The target is ribonuclease 3 from Chloroflexota.

Target sequence: MNEYNKIEKKLNLSFKNLKLLESALNHSSLKNDNALIQSNEILEFIGDSVMYFIISEYIYINDKEQITSGDMSIIRSNIISNETFGMFAKKIHLDKHIKISKGQNKIGISDLMLSNCFEALIGAIYIDSNLENVKKFIFDNFKIEIHDLFSKRPIKNEKMLANESRQKN

Starting nanobody, numbered sequentially along the chain: EVQLVESGGGLVQPGGSLRLSCAASGGTSSSNIMGWFRQAPGKEREFVAAIITTDGSTAYADSVKGRFTISADNSKNTAYLQMNSLKPEDTAVYYCAKKRERKSFDWGQGTLVTVSS

All structures and binding effects described here are predicted by computation, and none has been measured.

## Mutant 1

The starting nanobody, our first template, receives Ile33Tyr/Asp55Glu/Lys103His. In CDR1, Ile33 packs against target Glu41 and Phe45, and in CDR2, Asp55 pairs with target Lys31. In CDR3, Lys103 lies against the target's Ile80, Ser81 and Phe85, hydrogen-bonds to Asn82, Ser115 and Asn116, and forms a salt bridge with Glu119.

The modelled interface deteriorates sharply, leaving no reliable pose. Histidine probably lacks the reach and charge of lysine, though the other substitutions may share the blame.

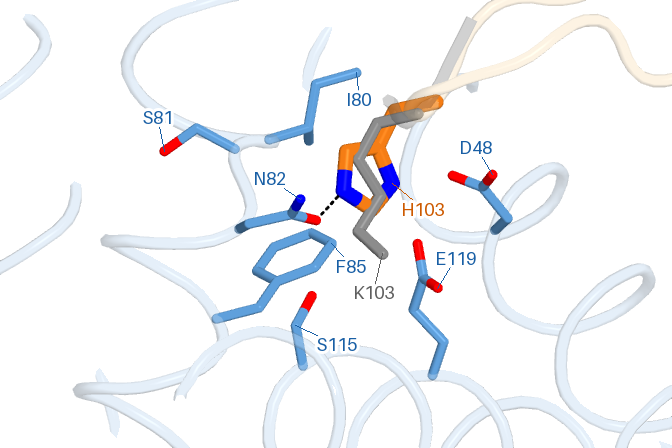
Lys103His near target Asn82, Ser115 and Glu119, with the old side chain gray, the new one orange and target residues blue. Here and below, any dashes link polar atoms that lie close in one sampled model; the text follows the consensus of the predictions, so the two can differ.

## Mutant 2

Next comes Gly35Asp/Phe105Gly. Gly35 in CDR1 grazes target Phe45, while Phe105 in CDR3 rests on target Phe45, Asp48 and Ser49.

Here the modelled interface deteriorates severely, and the nanobody finds no convincing placement. Removing a hydrophobic side chain and adding a charge beside the target's ring could each be costly.

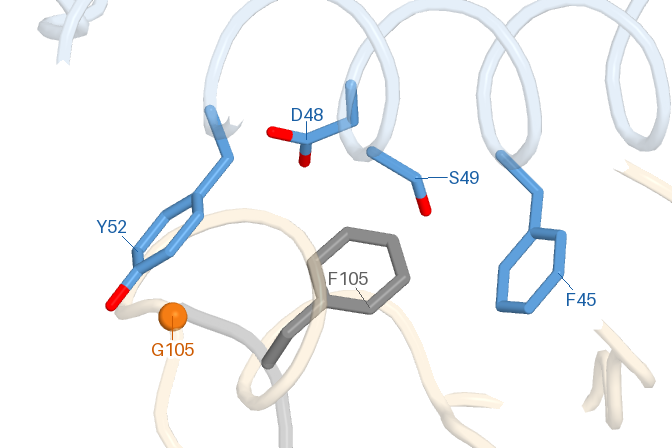
Phe105Gly laid onto the template's pose, beside target Phe45, Asp48 and Ser49.

## Mutant 3

Thr58Ser/Lys98Trp alters two peripheral residues: Thr58 in CDR2 brushes target Ile42, and Lys98 in CDR3 brushes target Phe45.

The modelled interface improves, and this mutant becomes the template. Both new residues remain peripheral. Elsewhere, nanobody Ala97 and Trp107 gain packing on target Phe45 and Tyr52, respectively, while some polar contacts disappear. The contacts offer no clear explanation for the gain.

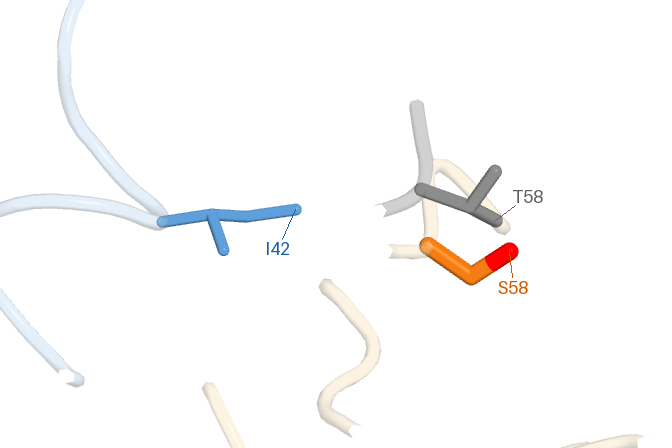
Thr58Ser beside target Ile42.

## Mutant 4

In Gly35Ser/Ser104Gly, the old Gly35 lies at the edge of target Phe45, and Ser104 in CDR3 has no lasting target contact.

A large deterioration of the modelled interface follows, with no trustworthy pose. Both mutants that give position 35 a side chain fare badly, suggesting little room there, although neither tests that substitution alone.

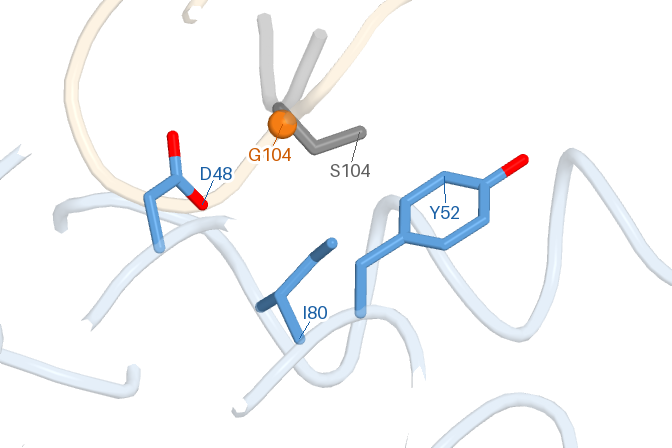
Ser104Gly laid onto the template's pose, near target Asp48, Tyr52 and Ile80.

## Mutant 5

Phe105Leu stands alone. In the current template, Phe105 packs against target Asp48 and Ser49.

The modelled interface improves, so the substitution is carried forward. Leu105 keeps both contacts and also reaches target Phe45. A smaller, flexible hydrophobic side chain probably fits this stretch of helix better than a rigid ring.

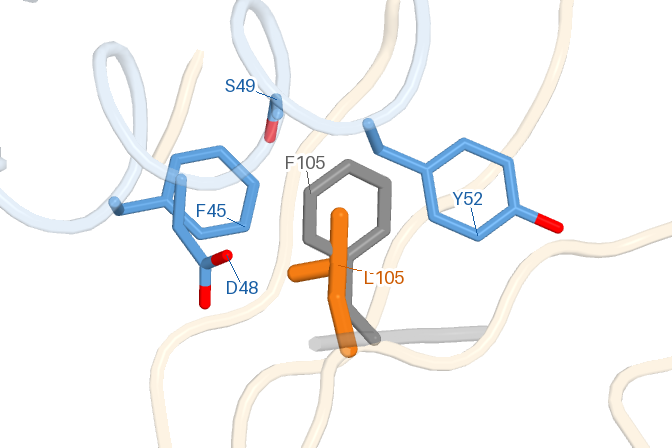
Phe105Leu beside target Phe45, Asp48 and Ser49.

## Mutant 6

Consider Ile33Val/Trp98Lys/Ser104Gly, which includes a return to the original residue at 98. Ile33 sits on target Glu41 and Phe45, whereas neither Trp98 nor Ser104 holds a steady contact.

Together they improve the modelled interface, and all three enter the template. Val33 preserves the packing, Lys98 skims target Phe45, and the Gly104 backbone hydrogen-bonds to target Asp48. Nanobody Asp55 also regains its salt bridge to target Lys31. Glycine may let the loop bend toward Asp48, though its contribution is not isolated. Its success in this company points to Gly35Ser as the likelier problem in mutant 4.

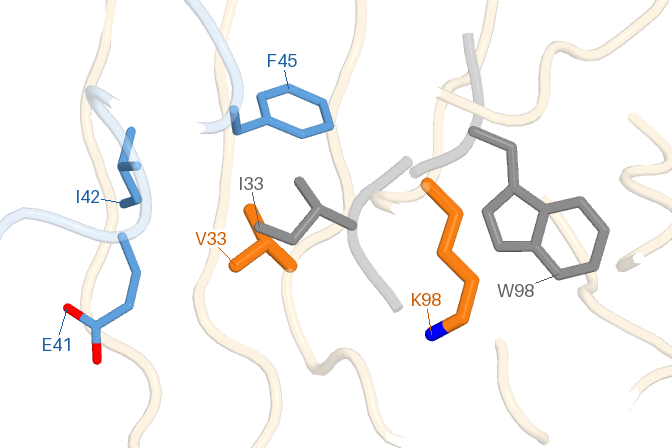
Ile33Val and Trp98Lys with target Glu41, Ile42 and Phe45.

## Mutant 7

The substitutions are Val33Tyr/Lys99Asn. Val33 contacts target Glu41 and Phe45, and Lys99 in CDR3 forms salt bridges with target Glu44 and Asp48.

The modelled interface deteriorates so far that no dependable pose emerges. Asparagine is short and neutral, so it cannot replace those salt bridges. Tyrosine at 33, also present in mutant 1, may be too bulky.

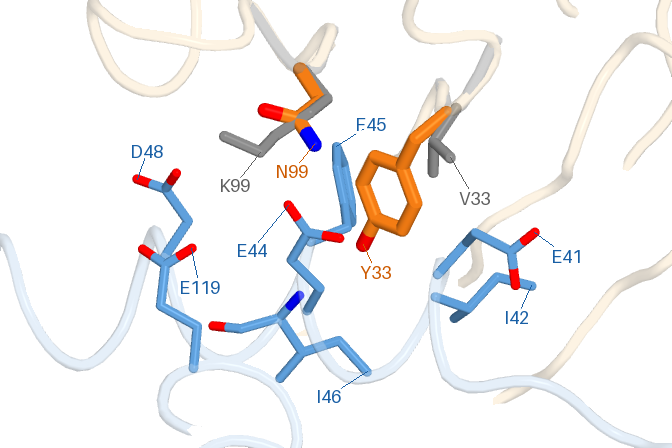
Val33Tyr and Lys99Asn laid onto the template's pose, near target Glu41, Glu44, Phe45 and Asp48.

## Mutant 8

Ile52Tyr/Ser58Glu changes CDR2, where Ile52 packs on target Glu41 and Ile42, and Ser58 just reaches Ile42.

This pair makes the modelled interface deteriorate. The new residues keep the same partners, but nanobody Ala50 leaves target Ile42 and Lys99 loses its bridge to target Glu44, despite new contacts elsewhere. The larger ring may shift the nanobody, and added negative charge may suit this acidic surface poorly.

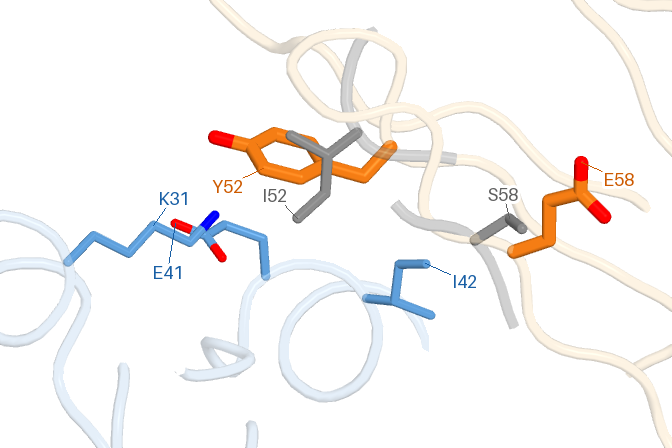
Ile52Tyr and Ser58Glu with target Lys31, Glu41 and Ile42.

## Mutant 9

Now take Ser58Gly/Lys98His/Leu105Trp. Ser58 and Lys98 lightly touch target Ile42 and Phe45, respectively, while Leu105 nestles against target Phe45, Asp48 and Ser49.

Deterioration of the modelled interface is severe, and the pose becomes uncertain. Tryptophan is the natural suspect, since it adds bulk where leucine already outperforms phenylalanine, but the other substitutions cannot be cleared.

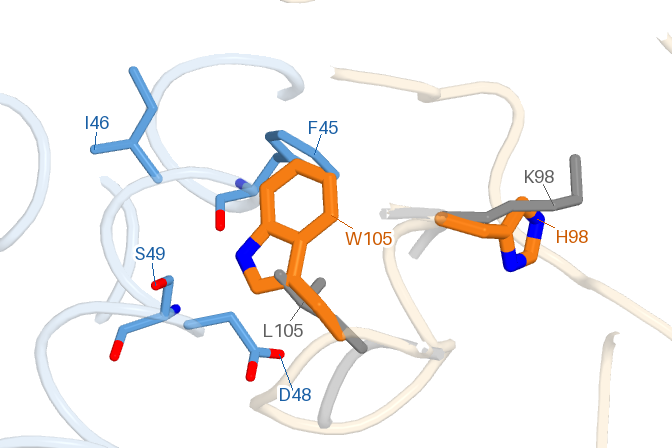
Leu105Trp and Lys98His laid onto the template's pose, near target Phe45, Asp48 and Ser49.

## Mutant 10

Ile52Pro/Leu105Ile replaces two packing residues: Ile52 on target Glu41 and Ile42, and Leu105 on target Phe45, Asp48 and Ser49.

The modelled interface deteriorates. Ile105 retains leucine's partners, but Pro52 touches only Ile42. Salt bridges from nanobody Asp55 to target Lys31 and from Lys99 to target Glu44 vanish, although the framework gains contacts. Proline may distort CDR2, or isoleucine's earlier branching may fit less well.

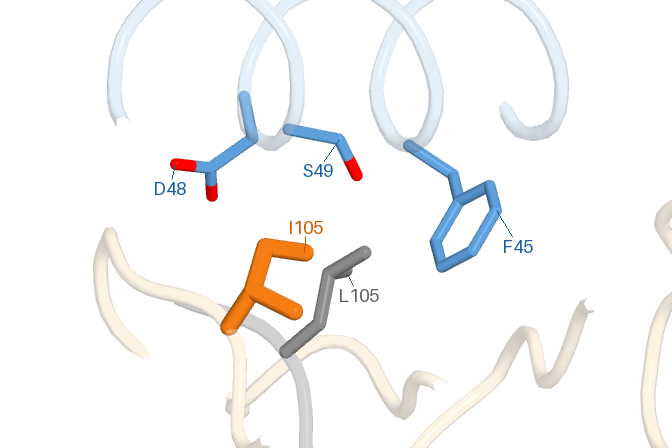
Leu105Ile beside target Phe45, Asp48 and Ser49.

## Mutant 11

In Ser57Ile/Ala97Tyr/Lys103Thr, Ser57 of CDR2 grazes target Ile42, Ala97 of CDR3 packs on target Phe45, and Lys103 holds its polar network around target Glu119.

The modelled interface deteriorates greatly, with no credible pose. Threonine is uncharged and probably too short to sustain that network, and the two enlarged residues may add crowding.

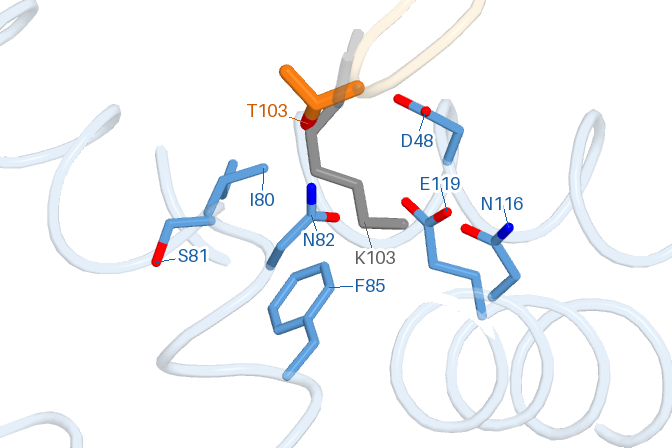
Lys103Thr laid onto the template's pose, near target Asn82, Asn116 and Glu119.

## Mutant 12

The template next receives Ile52Lys/Ser58Val/Lys99Leu. Ile52 lies on target Glu41 and Ile42, Ser58 borders Ile42, and Lys99 bridges target Glu44 and Asp48.

The result is a large deterioration of the modelled interface. Lys52 gains a salt bridge to target Glu41, Val58 stays peripheral, and Leu99 packs on target Glu44 and Phe45 without any charge pairing. Nanobody Ala50 and Ala59 both leave target Ile42. A new salt bridge apparently cannot offset the lost bridges and packing.

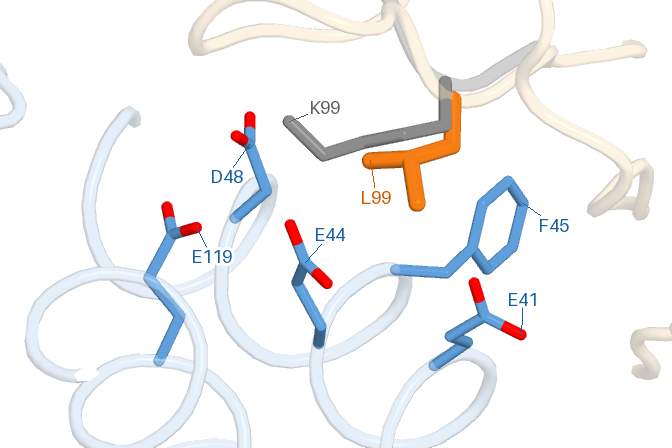
Lys99Leu among target Glu44, Phe45, Asp48 and Glu119.

## Mutant 13

Ala97Leu/Lys103Phe/Gly104Asn falls entirely within CDR3. Ala97 touches target Phe45, Lys103 pairs with target Glu119 amid its hydrogen bonds, and the Gly104 backbone binds target Asp48.

The modelled interface deteriorates sharply. Leu97 still meets Phe45, and Phe103 packs on target Ile80, Ser81, Asn82 and Phe85, but the hydrogen bonds and salt bridge at 103 are gone. Asn104 makes no stable contact. Hydrophobic packing seems a poor replacement for this loop's polar interactions.

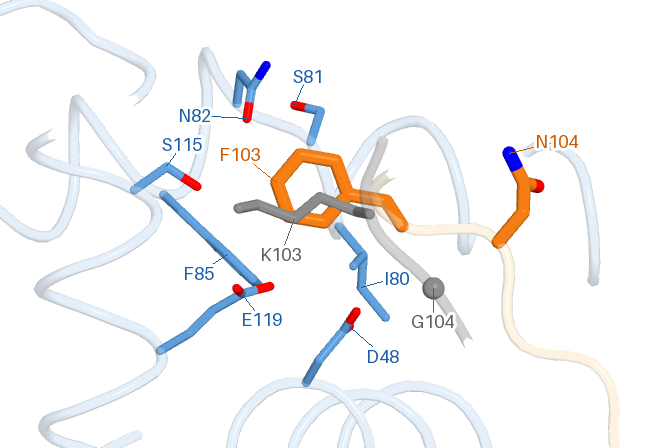
Lys103Phe and Gly104Asn near target Asp48, Asn82, Phe85 and Glu119.

## Mutant 14

Met34Ala shortens a CDR1 residue that only skims target Phe45.

The modelled interface is essentially unchanged, and the template stays. Ala34 makes the same marginal contact, suggesting that the methionine side chain contributes little to recognition.

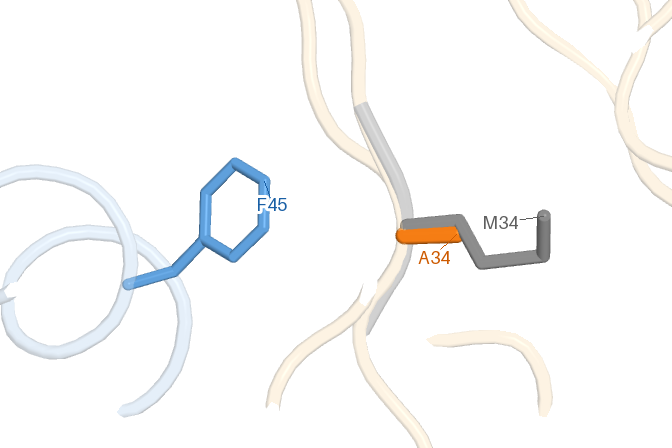
Met34Ala beside target Phe45.

## Mutant 15

In Ile51Leu/Ala97His, Ile51 of CDR2 brushes target Ile42, and Ala97 packs on target Phe45.

The modelled interface holds about level, so neither substitution is kept. Leu51 has no steady contact, while His97 retains Phe45 and adds a hydrogen bond to target Asp48. Losses elsewhere, including the bridge from nanobody Asp55 to target Lys31, may cancel the gains.

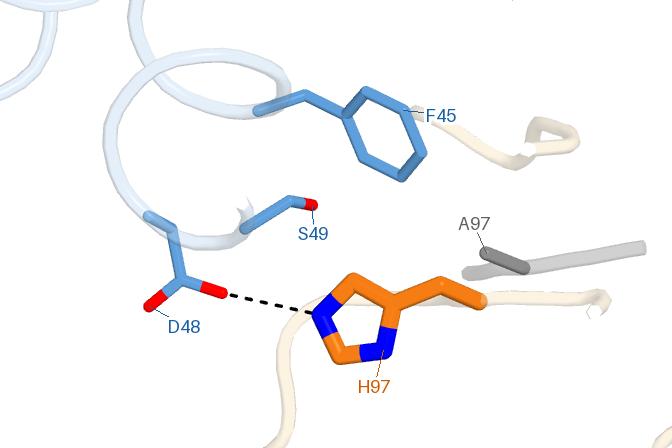
Ala97His beside target Phe45, Asp48 and Ser49.

## What the target asks of a binder

The best design is mutant 6, which differs from the start by Ile33Val/Thr58Ser/Ser104Gly/Phe105Leu. Its modelled interface is much improved and confidently predicted.

Final sequence: EVQLVESGGGLVQPGGSLRLSCAASGGTSSSNVMGWFRQAPGKEREFVAAIITTDGSSAYADSVKGRFTISADNSKNTAYLQMNSLKPEDTAVYYCAKKRERKGLDWGQGTLVTVSS

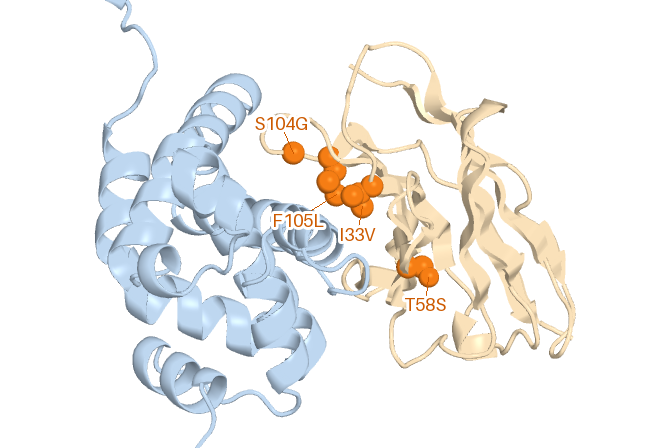
The final complex, with the target pale blue, the nanobody pale orange and side chains that differ from the start as orange spheres.

The predictions favor compact hydrophobic side chains along the target helix bearing Ile42 and Phe45. Nanobody Val33, Ala50, Ile52, Ala59, Ala97 and Leu105 cover it, supported by framework Phe37, Phe47 and Trp107. Leucine's advantage over phenylalanine at 105 is the only gain isolated by a single substitution.

They also favor long, positively charged side chains facing the target's acidic groups: nanobody Lys99 for Glu44 and Asp48, and Lys103 for Glu119 and its polar neighbors. Gly104 adds a backbone hydrogen bond to target Asp48, and Asp55 pairs with target Lys31.

The changes to avoid are replacing either lysine, adding a side chain at 35, and placing large rings at 33, 52 or 105, although these warnings rest mostly on combined substitutions. Positions 34, 51 and 97 tolerate some change without a predicted benefit.